Client: The target is MgrA, a bacterial HTH-type transcriptional regulator: MIDDEMKLAHQLCFSTYNVNKLFSKFYEKQLSQFGLTFSQYLVLLTLWEENPQTLLSIGKKLNLASNTLSPLLKRLEKAGWVQRNRDESDKRNLIITLTIKGLNEQEAVHEAIAKCISSQFDVDEYMKAKSIMDNLEETLKTITKDDSNETI

The starting minibinder is: SARQKRMRFLMYRSGFKTALKHIKNMPEEDVEAVKEILAQRLKNLRQAAADAGLQGRYARAFDKFERALARAETRDELRRVVEDFIRDLQ

The two are predicted to dock like this:
């Protein structure tokens, strides 16, 4: 007999596992009209906040290694959202720049996501959940910190 | 809700900061394409302002930007027009 506190349904780790999978699915349903995956959308979010950026800067912001991020950027470039250019000051790095398409589509993507969220969720509860998740993330970063290894 | 409408206004307002960063690093040949994007963004911002009850507060800033946008011909002129508008929206 498993103690109720140890049942899978009562584990916070399982709840976050499920929420993460379901959020990805939720967002990709809305993003499919733009031909975007959730990870590609996150990349564009960083660029809509700061453009241009290096591959390394984007990776740091998204906690993604370069070998994970490089294929995402290649696909975004092929779809016409960004351009990738070699950094003359550091040839090992790429500068990522929004194209005119990437700039132009920002409002449509934001509107589609905002409308979907506001029609499906109580906005106050959504923001409360965001705050709780931010606090949990900060706590876990502190606990799992190993010699200042904060990005990967 | 009134909070949701204000948040949508802020979302559209932030798009002008994105455009400003693009303008600073773009070639001169992109000026006309970006002017078209900004004209559409202004239309959307006016609508969001009207929905949020802010149309009276920003009407002069919107009209000033629209006229200045039409006259801008170079990257530097467009950059200054957008910088001024962002300041007017604060």
């Amino acid at each position: 007999m498993i103690d109720d506190e140890m049942k899978l349904a009562h584990q916070l780790c399982f709840s976050t596992y499920n929420v993460n999978k379901l959020f990805s699915k939720f967002y990709e349903k809305q993003l499919s009209q733009f031909g975007l995956t959730f990870s590609q959308y996150l990349v564009l979010l960083t660029l809509w906040e700061e453009n241009p950026q290096t591959l390394l800067s984007i990776g740091k912001k998204l906690n993604l290694a370069s070998n994970t991020l490089s294929p995402l950027l290649k696909r975004l470039e092929k779809a016409g959202w960004v351009q990738r250019n070699r950094d003359e000051s550091d040839k090992r790095n790429l500068i990522i720049t929004l194209t005119i398409k990437g700039l132009n589509e920002q409002e449509a993507v934001h509107e589609a996501i905002a409308k979907c969220i506001s029609s499906q969720f109580d906005v106050d509860e959504y923001m409360k959940a965001k705050s709780i998740m931010d606090n949990l993330e900060e706590t876990l970063k502190t606990i799992t910190k190993d010699d200042s290894n904060e990005t990967i | 809700s009134a909070r949701q409408k204000r948040m949508r206004f802020l979302m559209y307002r932030s798009g002008f900061k994105t455009a400003l960063k693009h303008i600073k690093n773009m070639p001169e040949e992109d000026v006309e394409a970006v002017k078209e994007i900004l004209a559409q963004r202004l239309k959307n911002l006016r609508q969001a302002a009207a929905d949020a009850g802010l149309q009276g507060r920003y009407a002069r800033a919107f009209d000033k930007f629209e006229r200045a946008l039409a006259r801008a011909e170079t990257r530097d002129e467009l950059r200054r027009v957008v910088e001024d508008f962002i300041r007017d929206l604060q």

Consultant: The structures and binding changes all come from computational predictions of each variant's interface, and none is measured.

Client: What does R41E do to the binder?

Consultant: It is strongly disfavored by the calculation. R41, on helix 2, forms a salt bridge with the target's E107 and hydrogen bonds to Q106 and the L103 backbone. Glutamate probably repels E107, and no reliable binding pose emerges. The starting design remains our reference.

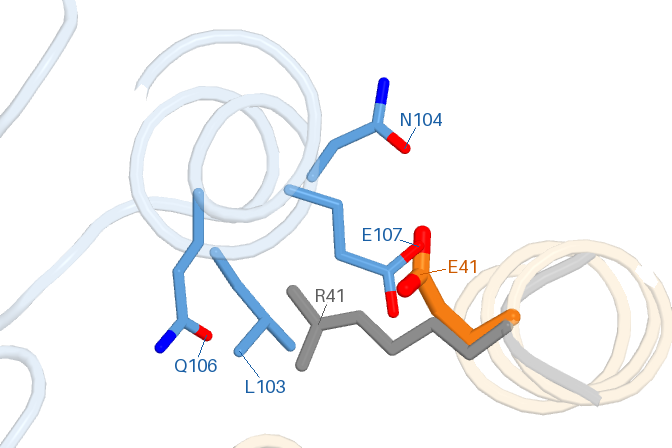
R41E overlaid on the earlier pose near L103, Q106 and E107, with the old side chain gray, the new one orange and target residues blue. Throughout, dashed lines are the polar contacts of just the one model drawn; some don't hold up in repeat predictions, and the text doesn't count them.

Client: What about I37L with N44K?

Consultant: The predicted effect is sharply negative. On helix 2, I37 rests against the target's L103 and N104, and N44 hydrogen bonds to E107. The variant cannot be placed confidently, so either substitution could be responsible.

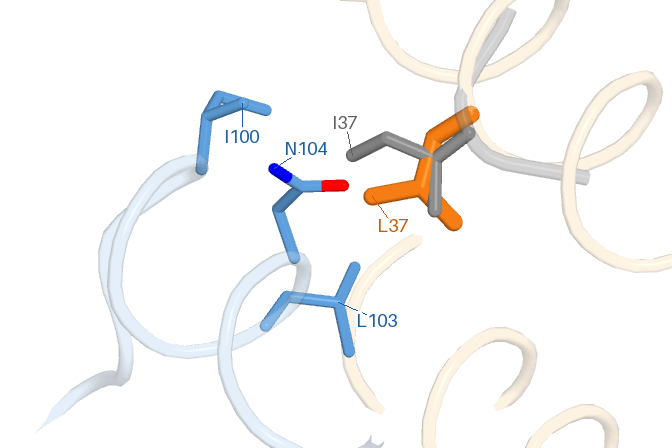
I37L beside the target's I100, L103 and N104.

Client: And Y12F with K21Q, on helix 1?

Consultant: This pair is favored and becomes the reference. F12 gives up tyrosine's hydrogen bond to the target's E111 but still lies against E107. Q21 keeps lysine's hydrogen bond to the E49 backbone and adds one to the N51 backbone, while the binder's M11 gains contact with E111. Better anchoring on the target's loop may help, though the substitutions are not tested separately.

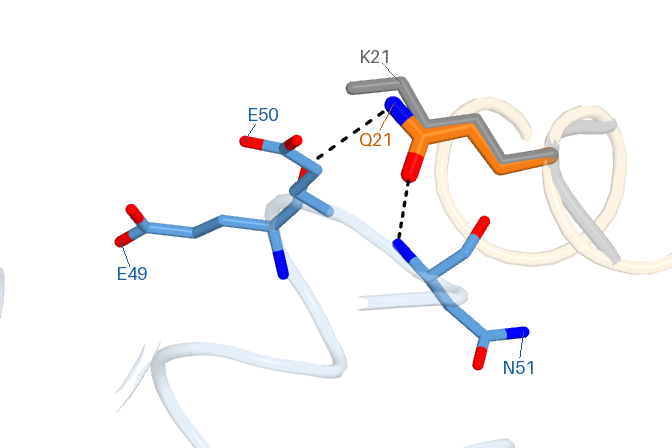
K21Q beside the target's E49, E50 and N51.

Client: How do Q4P and N44Q fare?

Consultant: They are predicted to be very damaging. Q4 only grazes the target's S118 and V123, but proline could distort helix 1, and the longer glutamine might misplace N44's hydrogen bond to E107. Without a dependable pose, both remain guesses.

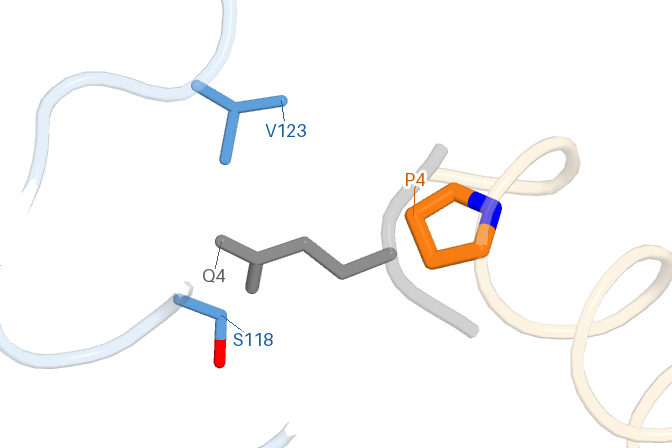
Q4P near the target's S118 and V123.

Client: Suppose we combine R3F and I37Q.

Consultant: That is expected to be a much weaker binder. Phenylalanine cannot make R3's salt bridge with the target's D124, and glutamine puts a polar group where I37 meets L103 and N104. Either could explain why no convincing complex is modelled.

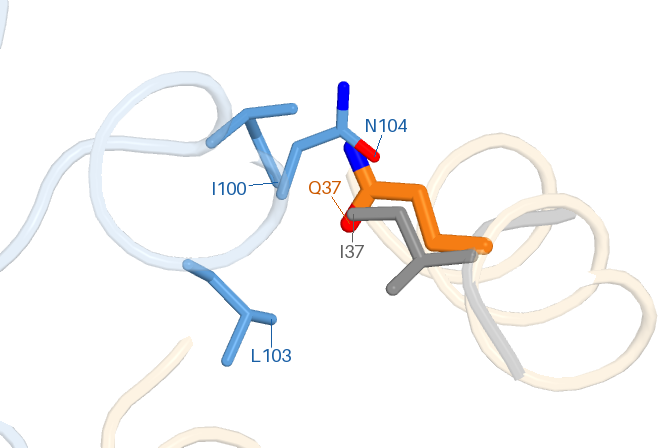
I37Q overlaid on the earlier pose near the target's I100, L103 and N104.

Client: What happens with F12M and A19L?

Consultant: The calculation heavily disfavors them. M12 still touches the target's E107, L19 presses on L103, which alanine hardly reached, and the binder's R8 gains contact with E111. However, T18 loses its hydrogen bond to Q106, N25 leaves P52, and I37 leaves L103. The added bulk at 19 may push neighbors away, but losing the ring at 12 could also matter.

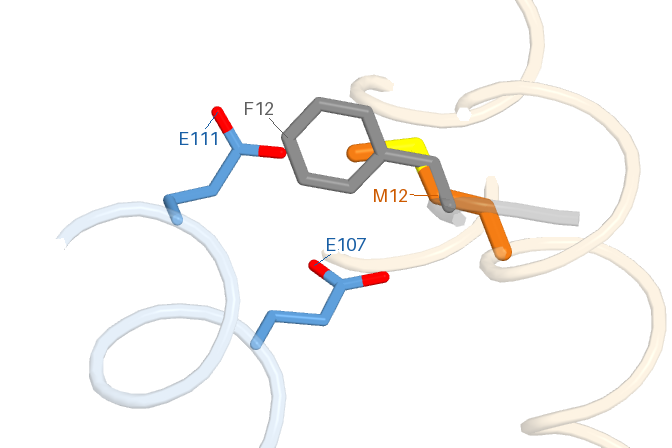
F12M beside the target's E107 and E111.

Client: And T18E with A33L?

Consultant: The predicted effect is strongly negative, with no trustworthy pose. T18 nestles against the target's W48 and Q106, hydrogen bonding to the backbone of the first and to the second, while A33 touches I100. Both replacements may be too large, and glutamate also adds a charge.

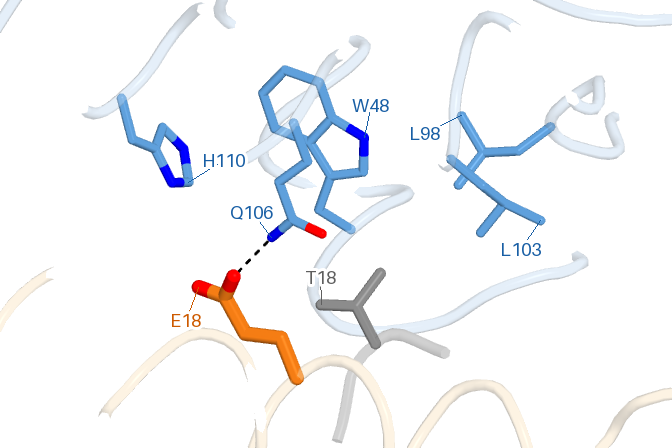
T18E among the target's W48, L98, L103, Q106 and H110.

Client: What of M11Q with R41I?

Consultant: These are predicted to be severely damaging, and the pose is uncertain. M11 lies against the target's H110 and E111. Isoleucine cannot supply R41's salt bridge or side-chain hydrogen bonds, a plausible cause given R41E, although M11Q may contribute.

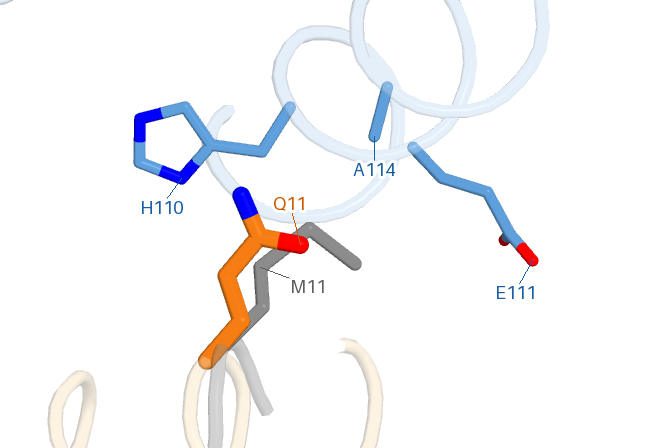
M11Q overlaid on the earlier pose near the target's H110, E111 and A114.

Client: And M11R alone?

Consultant: It is predicted to be advantageous, and we carry it forward. Arginine keeps the contact with the target's H110, reaches A114 and forms a salt bridge with E111. The binder's R8 and F12 also settle against E111. A long, positively charged side chain appears to suit this acidic patch.

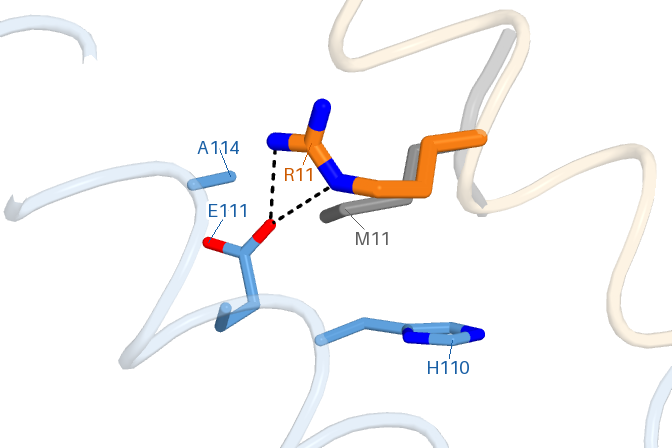
M11R beside the target's H110, E111 and A114.

Client: How about R11K with F12N?

Consultant: A far weaker binder is expected, with no reliable placement. Lysine keeps the charge but may not reproduce arginine's fit across the target's H110, E111 and A114. Asparagine removes the ring covering E107 and E111. The two effects cannot be separated.

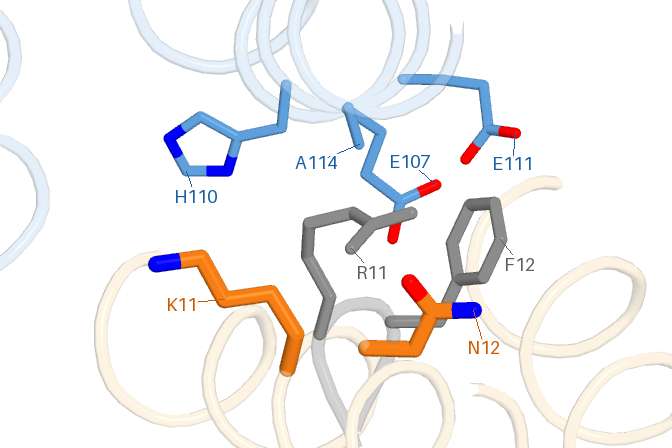
R11K and F12N near the target's E107, H110, E111 and A114.

Client: What does T18Q do?

Consultant: It is disfavored by the calculation. Glutamine still touches the target's W48 and hydrogen bonds to Q106, but loses the bond to the W48 backbone and the snug fit against Q106. The binder's V34 gains contact with L103, while Q21 loses its bond to N51. Threonine's short reach and hydroxyl seem better matched to this site.

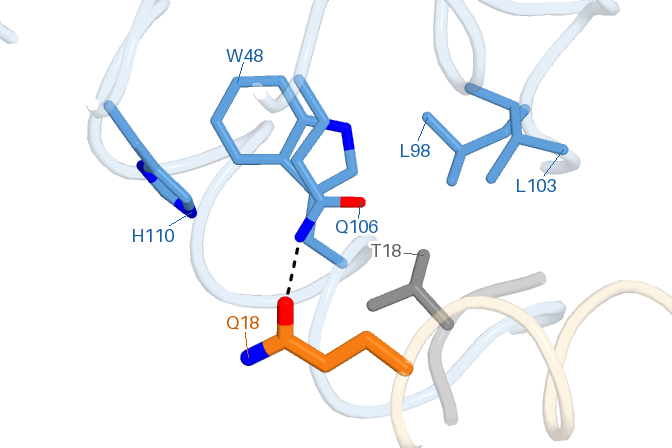
T18Q among the target's W48, L98, L103, Q106 and H110.

Client: And T18L with D30V?

Consultant: The predicted effect is negative and large. L18 contacts the target's W48, L98, L103 and Q106, but makes neither of threonine's hydrogen bonds. V30 touches I100 as aspartate did, while the binder's A33 loses that contact. Extra hydrophobic contact may not repay the lost bonds, though D30V could share the blame.

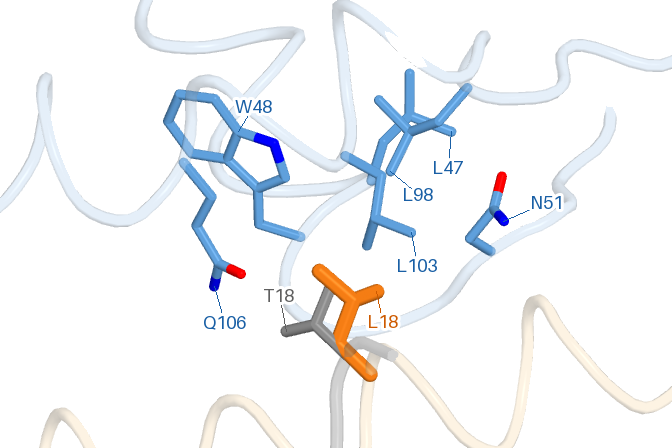
T18L among the target's W48, L98, L103 and Q106.

Client: What about F12H with Q21N?

Consultant: They are predicted to be tolerated, with about the same result, so the reference stays. H12 lies against the target's E107 and E111 and hydrogen bonds to both, but the shorter N21 loses the backbone bonds to E49 and N51. The binder's R41 also loses its salt bridge, and R8 fits less closely against E111. Gains and losses may cancel.

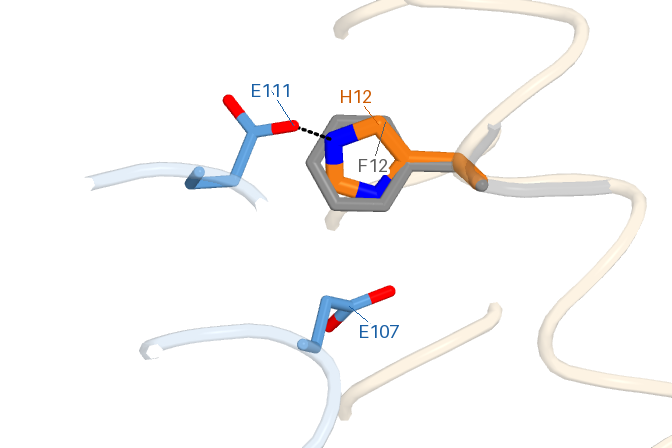
F12H beside the target's E107 and E111.

Client: How do R8L and G15K fare?

Consultant: The calculation strongly disfavors them and finds no convincing pose. Leucine removes R8's salt bridge with the target's E111. G15 only brushes Q106, but there may be no room for a lysine there. Either could be the cause.

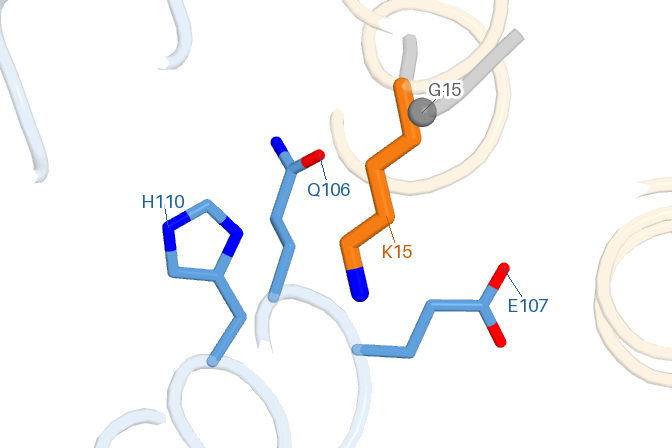
G15K near the target's Q106, E107 and H110.

Client: And Q4V with H22F?

Consultant: This is expected to be a stronger binder and becomes the reference. V4 touches the target's V123, as glutamine did. Where H22 met only L103, F22 spreads over L98, T99, I100 and L103. The binder's R41 moves snugly against Q106, while A33 leaves I100. Covering this largely hydrophobic patch plausibly helps, but V4 may contribute too.

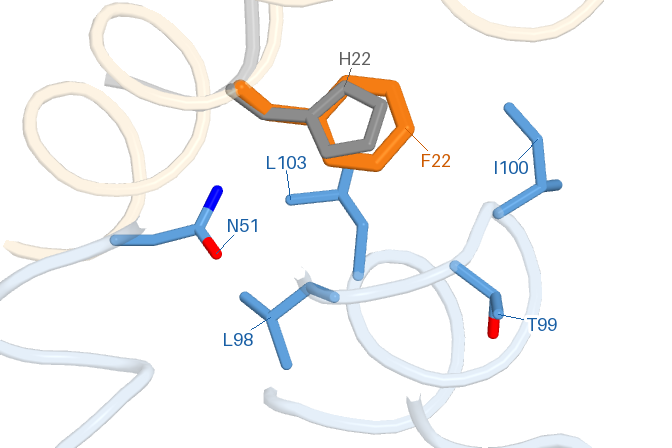
H22F beside the target's L98, T99, I100 and L103.

Client: What follows from F22V with Y58F?

Consultant: The predicted effect is about neutral, so neither is kept. V22 retains the target's L98 and L103 but loses T99 and I100. The binder's T18 and A19 now rest on L103, and Q21 on N51, perhaps compensating. Position 58, on helix 3, makes no consistent target contact with either residue.

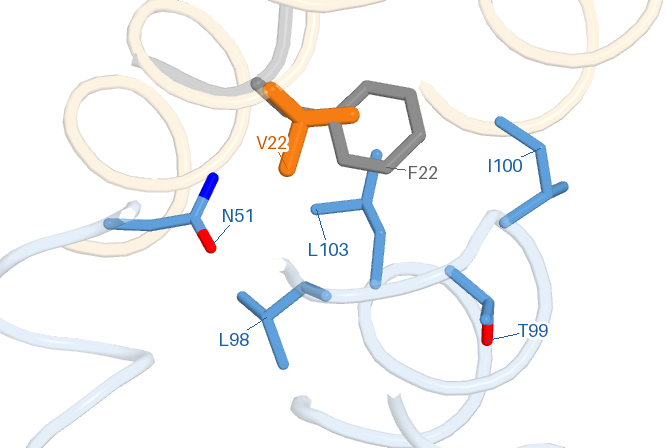
F22V beside the target's L98, T99, I100 and L103.

Client: And N25H?

Consultant: It is predicted to be tolerated, with no clear gain, and the reference is unchanged. Histidine rests on the target's P52 just as asparagine does.

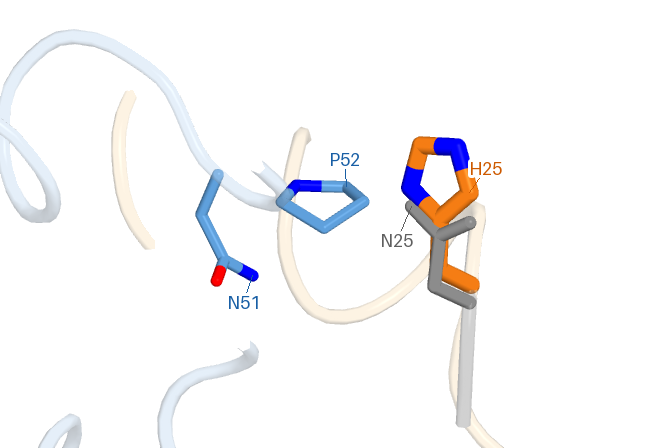
N25H beside the target's N51 and P52.

Client: Which design comes out best overall?

Consultant: The one carrying Q4V, M11R, Y12F, K21Q and H22F, which has a confidently modelled interface and is expected to be a much stronger binder than the start: SARVKRMRFLRFRSGFKTALQFIKNMPEEDVEAVKEILAQRLKNLRQAAADAGLQGRYARAFDKFERALARAETRDELRRVVEDFIRDLQ

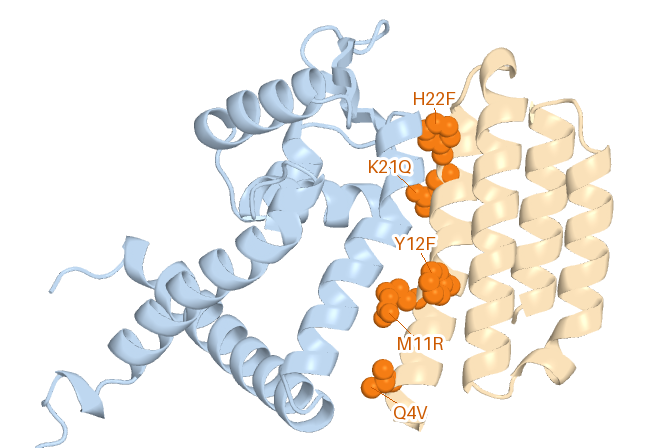
The final complex, with the target pale blue, the binder pale orange and side chains that differ from the start as orange spheres.

Client: What does this target want from a binder?

Consultant: The predictions favor positive charge facing its acidic residues: binder R41 at E107, R11 and R8 at E111, and R3 at D124. Single substitutions support R41 and R11, while the other two rest on paired trials. They also favor a small hydrogen-bonding threonine at 18, against the target's W48 and Q106.

With less certainty, they favor a ring at binder position 12 over E107 and E111, glutamine at 21 reaching the E49 and N51 backbone, and a hydrophobic residue at 22 on L98 and L103, where phenylalanine and valine both serve. I37 and N44 are best kept, and position 25 accepts histidine as well as asparagine.

The clearest things to avoid are a negative charge at 41 and a larger side chain at 18. Proline at 4 and added bulk at 15, 19 or 33 are also suspect, though each appears only alongside another substitution.